The starting design was an antibody Fv directed at bacterial inosine-5'-monophosphate dehydrogenase, an enzyme of guanine nucleotide synthesis. Every structure and every effect on binding described here was computed by a predictive model, not measured.

Starting design: VH: QITLKESGPTLVKPTQTLTLTCTFSGFSLSTSGIGLSWIRQPPGKALEWLASIYYNDNKDYNPSLKSRLTVTKDTSKNQVVLTMTNMDPVDTATYYCARIEYAAYHYWGQGTLVTVSS VL: DIQMTQSPSSLSTSVGDRVTITCRASQDIRRYLAWYQQKPGKAPKLLIYDASRLQSGVASRFSGSGSGTDFTFTISSLQPEDVATYFCQQFGGYEFTFGQGTKLEIK

Target, possibly a single domain of the enzyme: MKIVRQLLESKGNSILAVTPDTCVYDALVIMAEKHVGALLVMEGDRLVGIFSERDYAREIALKGKTSRDTPISAAMTPQHCLITVTLNDTVESCMNLISDKRIRHLPVLDDGRVVGVLSIGDLVKETIAHQRFLIDQLESYIKS

Here is the predicted structure of the unmutated complex.
Amino acid sequence: MKIVRQLLESKGNSILAVTPDTCVYDALVIMAEKHVGALLVMEGDRLVGIFSERDYAREIALKGKTSRDTPISAAMTPQHCLITVTLNDTVESCMNLISDKRIRHLPVLDDGRVVGVLSIGDLVKETIAHQRFLIDQLESYIKS
Amino acid sequence: QITLKESGPTLVKPTQTLTLTCTFSGFSLSTSGIGLSWIRQPPGKALEWLASIYYNDNKDYNPSLKSRLTVTKDTSKNQVVLTMTNMDPVDTATYYCARIEYAAYHYWGQGTLVTVSS
Amino acid sequence: DIQMTQSPSSLSTSVGDRVTITCRASQDIRRYLAWYQQKPGKAPKLLIYDASRLQSGVASRFSGSGSGTDFTFTISSLQPEDVATYFCQQFGGYEFTFGQGTKLEIK
């Protein structure tokens, strides 16, 4: 099964980020235009949080706040609650984190620097592809 | 079992630089979401947060003290080091290290009293 | 920065009494609030985190409530071993600030 490095190389590793001072409305516009469910929150090269559609629902919509008046810093998942992985982690271990922690996005770090983001969709797609490969290998051995 | 222990000088003269080491065991500071803070408590007074360092080497400093503070880590030695320059008698306090995990300090060191006196 | 205002500063009451301590944050900190107990000469001990979640091994007489800016810590029935100073602490910003403490004594 692939490690995170290989998965990022195949999917691409473009990083979508905003600053803590970005208002929630502008973050939502970016998410809509880029078709993503989450954005990283960064101060320069420092990863300080993540903002997702789930954070919007819980911290803005359900609390009756407005997206134009609220900075990302007030609604994001902050760094002390953030779960990340490294380039050397396996796709299997990432799937276990996603399942156990009930999260949908994993920032990828290399020596403390952000190098990409994995979604639950990325991991599921790779897991299915790997299972199909194993099935094909077993069928080949049986027929030989 | 998770443990933390502060070490360093107990007596420092005014203007000198204080260096404190937090040595920990039972966890790795490379684990996602984990951080370590330095906190001090002057005798009979409230706790004051000084600095934090996280698994990803992010660092945060108390703004009123930022010019005097440096925090670093050595994950191979399970150590975090606090350096505080230009010590003054008002800095006399018990200094603690504590592990940050999901919006709380679940584990604390025993603390080390640092007295700043000529 | 986020200031934490804790009240009362001291409290003297009887074994078996209900104790209530409050903290007010100067800004919305959601549920990122913890409560600690500190006995003389000892490091603080975590009692409550995430505003209302009881730490493992902590007696059920301790509880916390609130969100946003107003938070309450309660001891349902004071025991002799609960004599200590109690602090709240916020994790809602980059700076972590503590309340000034409540010294709890038994009459």

Residues are numbered sequentially along each chain, not by an antibody scheme. Antibody residues are marked heavy or light, and all others belong to the target.

The two chains met around target H80, which touched heavy Y54 and Y102 and light F91 and F96. On one side, heavy CDR-H2 lay against target R46, L47, Q79, T84 and L109. On the other, light CDR-L1 formed salt bridges with target E59 and K65.

## Mutant 1: heavy Y54R, light F96I

Two aromatic residues were replaced: heavy Y54, which rested against target Q79 and H80, and light F96, which also leaned on H80. The mutant came out far behind the starting design in the prediction.

The model could not place it on the target with confidence. The rings may have formed a seat for the histidine that a charged arginine and a smaller isoleucine could not reproduce. The starting design was kept.

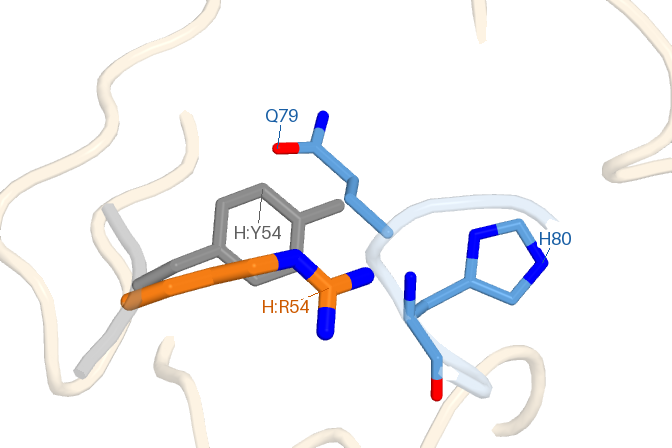
Heavy Y54R laid onto the starting pose near target Q79 and H80, with the old side chain gray, the new one orange and target residues blue. The close-ups each come from a single predicted structure, whose polar contacts are dashed; the text counts only contacts that most of the models share.

## Mutant 2: heavy S32K/N58F

Heavy S32 touched target T84 and hydrogen-bonded to its backbone. Heavy N58 lay against target R46 and hydrogen-bonded to Q79 and the L47 backbone. Replacing both was predicted to be beneficial, and this became the best design so far.

Heavy K32 stretched along target I83, V85 and L97 and formed a salt bridge with D89, while heavy F58 settled against target L47, Q79 and L109. Heavy Y55 and N56 gained hydrogen bonds to T84, although some packing around target Q79 to C81 was lost. Both new side chains plausibly helped by covering nonpolar surface, with lysine adding a matched charge at its tip.

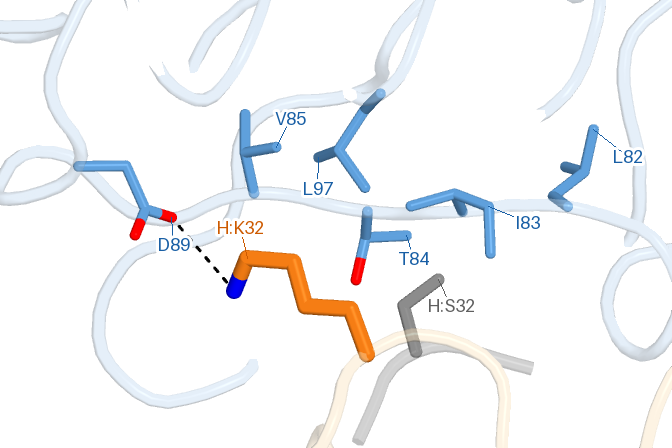
Heavy S32K with target I83, T84, V85, D89 and L97.

## Mutant 3: heavy Y102T, light G92S/G93T/Y94F

Heavy Y102 and light G92 had no stable contact at this stage. Light G93 grazed target H80, and light Y94 brushed target P20, E43, V48 and M76. By the model, the mutant was more likely to bind, and all four mutations were carried forward.

Heavy T102 made no lasting contact. The three new light residues only skimmed target H80, with light S92 also brushing P78. These faint contacts do not explain the gain, though replacing two flexible glycines may have steadied the loop.

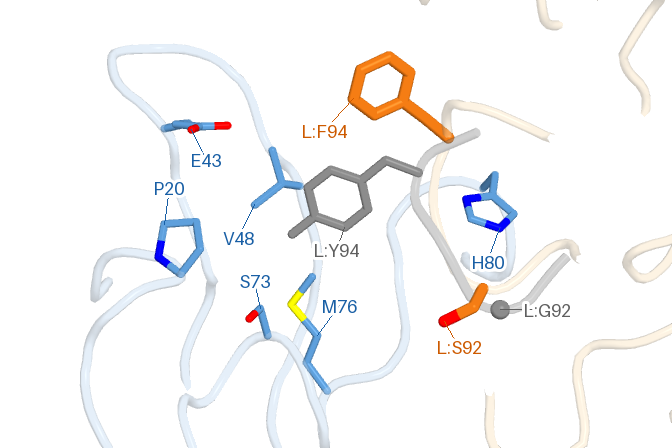
Light G92S/Y94F with target P20, E43, V48, S73, M76 and H80.

## Mutant 4: heavy Y55N/F58A, light R30N/F96Y

Heavy Y55 hydrogen-bonded to target T84, and heavy F58 covered target R46, L47, Q79 and L109. Light R30 paired with target E59 and hydrogen-bonded to the backbone of A75 and M76, while light F96 touched H80. The set was predicted to be strongly deleterious and was dropped.

No reliable binding mode emerged. Shortening side chains on both flanks probably removed too much support at once.

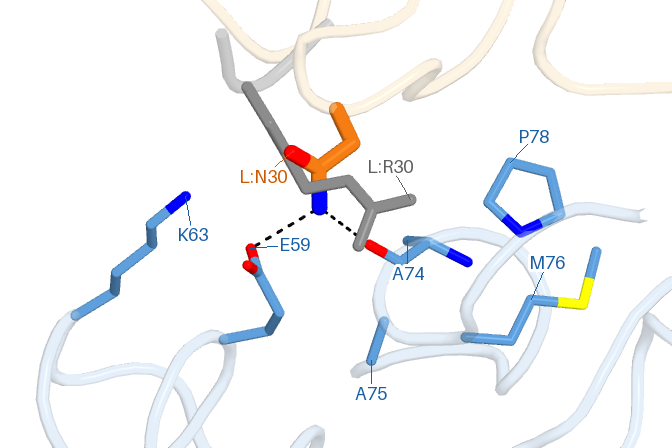
Light R30N with target E59, K63, A75 and M76.

## Mutant 5: heavy K32S, light S92G

Both mutations restored starting residues. Heavy K32 had spanned target I83, V85, L97 and D89, whereas light S92 only grazed P78 and H80. In the prediction, this mutant fell far behind the best design so far.

Heavy S32 regained its hydrogen bond to the target T84 backbone, but the lysine's packing and salt bridge vanished, as did some neighboring bonds to T84. Light G92 had no stable contact. Losing the lysine is the more visible explanation, although a looser light loop could have contributed.

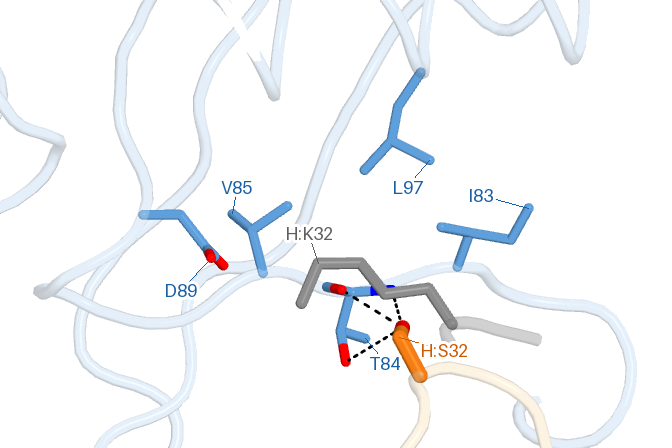
Heavy K32S with target I83, T84, V85, D89 and L97.

## Mutant 6: heavy F58G, light S92G

Glycine replaced both the heavy F58 ring, which lay across target R46, L47, Q79 and L109, and the marginally engaged light S92. The model judged the result much less likely to bind.

Heavy G58 merely brushed target Q79, and heavy K32 lost its packing against I83 and V85. Removing the ring may therefore have unsettled the wider heavy-chain footprint, but light S92G again could share the blame.

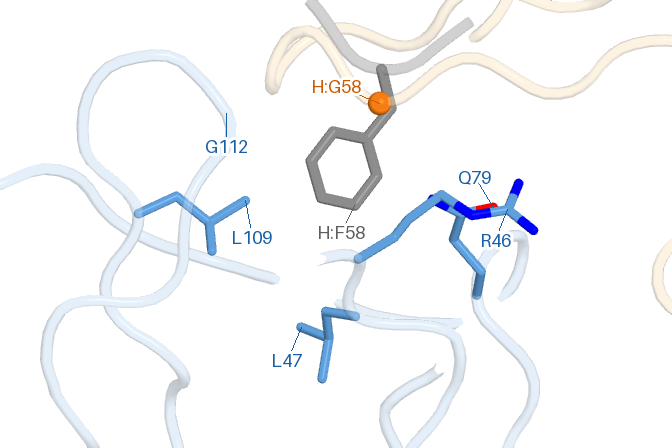
Heavy F58G with target R46, L47, Q79, L109 and G112.

## Mutant 7: heavy F58L, light R30E

Leucine replaced the heavy F58 ring on the patch around target L109, and the charge of light R30, the partner of target E59, was reversed. The pair was predicted to be deleterious and was not kept.

Heavy L58 reached only L109. Light E30 retained hydrogen bonds to the backbone of target A75 and M76, but put a negative charge beside E59. Repulsion and reduced packing are both likely costs.

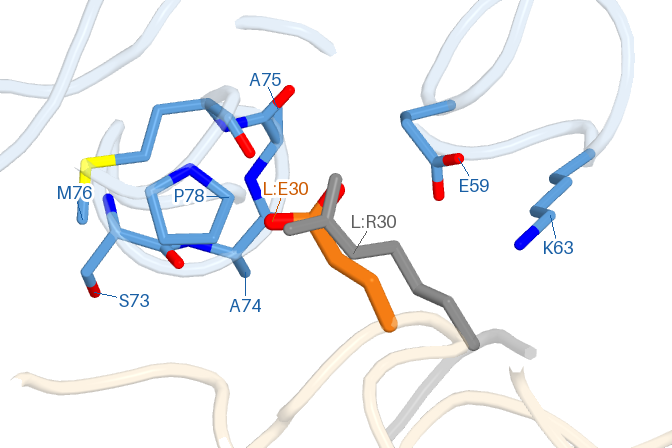
Light R30E with target E59, A74, A75 and M76.

## Mutant 8: heavy K32S/Y54D/F58N, light R30K

Heavy K32 and F58, which reached target D89 and the L109 patch respectively, reverted to their starting residues. Heavy Y54, against target H80, became aspartate, and light R30, paired with E59, became lysine. This combination came out far behind in the prediction.

The model found no convincing placement. Undoing a previously favorable pair probably contributed, and whether lysine can stand in for light R30 remained open.

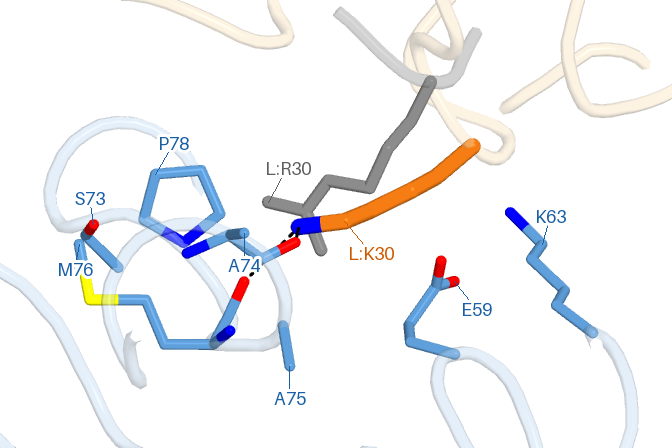
Light R30K with target E59, K63, A75 and M76.

## Mutant 9: heavy A103G/A104H

Neither of these CDR-H3 alanines was in steady contact with the target. The mutant came out ahead in the prediction and became the best design so far.

Heavy G103 only grazed target H80, and heavy H104 made no stable contact. Nearby, however, heavy E101 gained a salt bridge with target K101, while heavy Y54 lost its packing on H80. The mutations may have acted indirectly, reshaping the loop so that an existing charge found a partner.

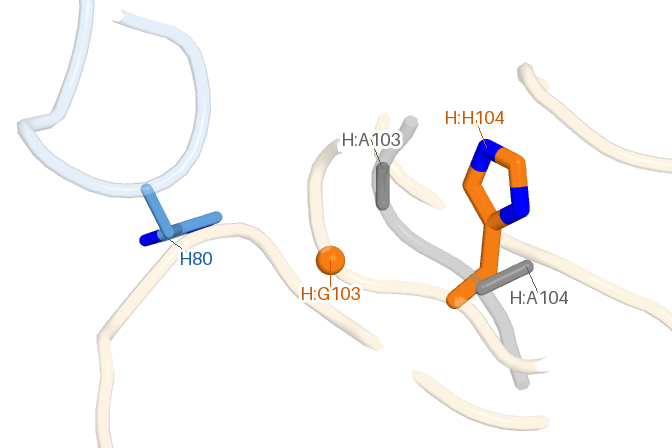
Heavy A103G/A104H with target H80.

## Mutant 10: heavy G33L/D60Q

Heavy G33 scarcely reached target I83, and heavy D60 formed a salt bridge with target R46. These mutations were predicted to be highly deleterious.

Heavy L33 gained packing against target C81, L82 and I83, but adjacent heavy K32 lost V85 and its salt bridge to D89. Heavy Q60 offered R46 only a hydrogen bond, and the backbone bond from heavy K59 to R46 disappeared. The added bulk apparently disturbed its neighbor, and the new packing seems not to have repaid the lost charge pairs.

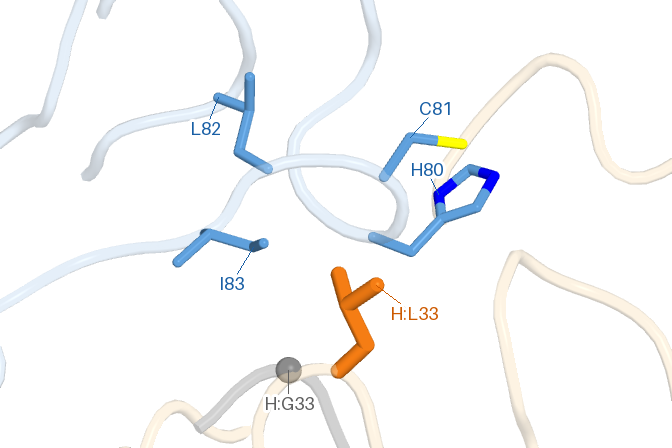
Heavy G33L with target H80, C81, L82 and I83.

## Mutant 11: heavy F58N, light R30S

Small polar residues replaced heavy F58, on the target L109 patch, and light R30, which held target E59, A75 and M76. By the model, this mutant was less likely to bind than the best design so far.

Heavy N58 only skimmed Q79 and L109. Light S30 hydrogen-bonded to E59, light R31 took over the salt bridge, and light S67 gained a hydrogen bond to target K63. This rearrangement may have cushioned the loss.

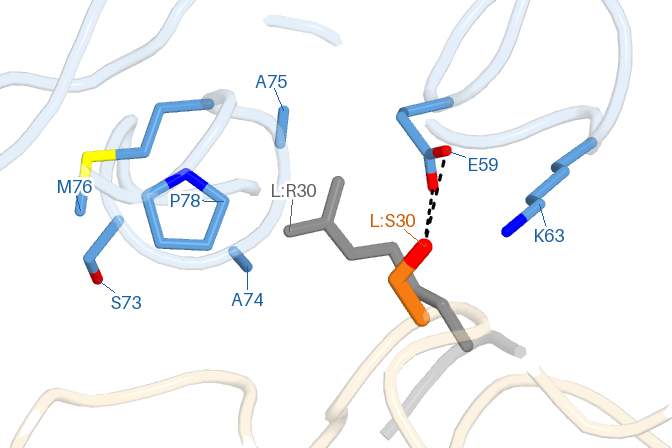
Light R30S with target E59, K63, A75 and M76.

## Mutant 12: heavy G103S, light F91T

Heavy G103 lay at the fringe of target H80, to which light F91 hydrogen-bonded through its own backbone. The prediction placed this mutant behind.

Both contacts survived, and heavy Y54 returned to H80, but the salt bridge from heavy E101 to target K101 was lost. That fits the idea that glycine permits a useful CDR-H3 shape, although removing the light F91 ring may also have mattered.

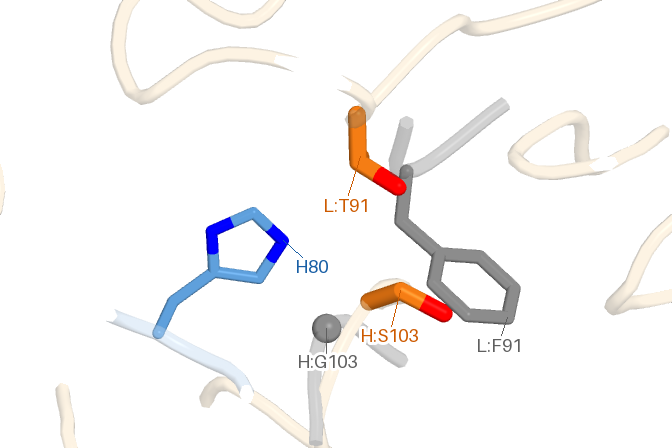
Light F91T and heavy G103S with target H80.

## Mutant 13: heavy N56D, light F94R

Charges were introduced at heavy N56, which hydrogen-bonded to target T84 and touched L109, and at light F94, which brushed H80. The mutant was far less likely to bind, according to the model.

Its position on the target was too uncertain to read contacts from. One possibility is that the new charges had to shed water without finding opposite charges in return.

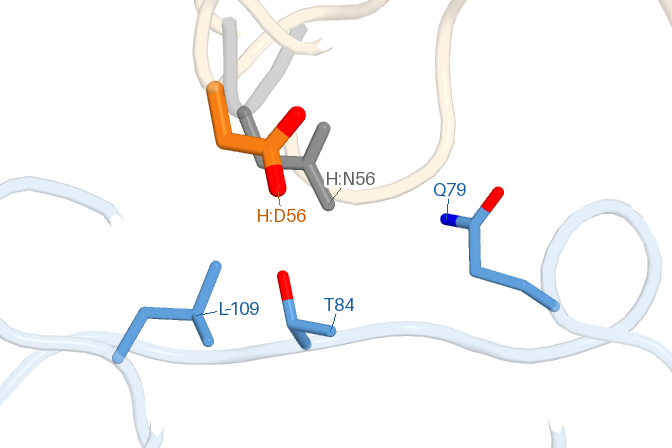
Heavy N56D laid onto the earlier design's pose, with target Q79, T84 and L109.

## Mutant 14: heavy K59W, light Y32M

Heavy K59 used its backbone to hydrogen-bond to target R46, and light Y32 rested on target P78. The predicted effect was strongly deleterious, and neither mutation was kept.

No dependable complex was obtained. Aromatic rings stack well on proline, so methionine may have been a poor substitute, and the bulky tryptophan could have distorted CDR-H2.

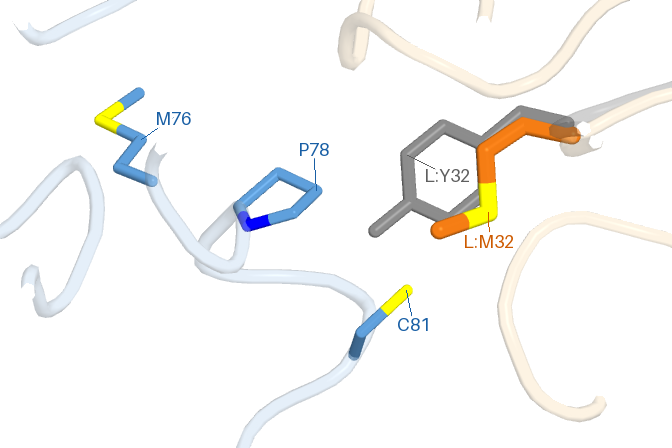
Light Y32M laid onto the earlier design's pose, with target M76, P78 and C81.

## What the predictions favor

The best design overall was mutant 9, carrying heavy S32K/N58F/Y102T/A103G/A104H and light G92S/G93T/Y94F. It came out far ahead of the start in the prediction, with a confidently modelled interface.

Final design: VH: QITLKESGPTLVKPTQTLTLTCTFSGFSLSTKGIGLSWIRQPPGKALEWLASIYYNDFKDYNPSLKSRLTVTKDTSKNQVVLTMTNMDPVDTATYYCARIETGHYHYWGQGTLVTVSS VL: DIQMTQSPSSLSTSVGDRVTITCRASQDIRRYLAWYQQKPGKAPKLLIYDASRLQSGVASRFSGSGSGTDFTFTISSLQPEDVATYFCQQFSTFEFTFGQGTKLEIK

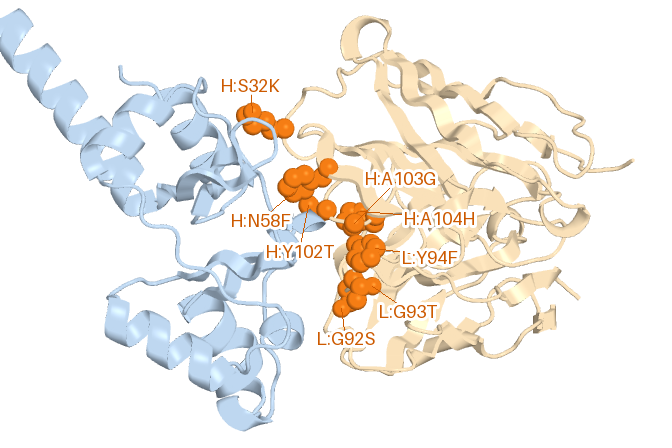
The whole final complex, with the target pale blue, the antibody pale orange and side chains that differ from the start as orange spheres.

Every mutant combined mutations, so preferences at single positions are inferences. On the heavy chain, the predictions favor a long, positive side chain at 32 to cross target I83, V85 and L97 and reach D89, and an aromatic ring at 58 to cover target R46, L47, Q79 and L109. Neutral hydrogen-bonding residues at heavy 55 and 56 suit target T84, while acids at heavy 60 and 101 pair with target R46 and K101.

On the light chain, they favor arginine at 30 for target E59 and the nearby backbone, and aromatic rings at 32 and 96 for target P78 and H80. Light D28 paired with target K65 but was never varied. Loop residues with little direct contact, including heavy G103 and light S92, also appear worth keeping.

The predictions argue against shrinking the main contact residues, placing an acid beside target E59, crowding heavy K32 with a bulky neighbor, or adding charge at heavy 54 or 56.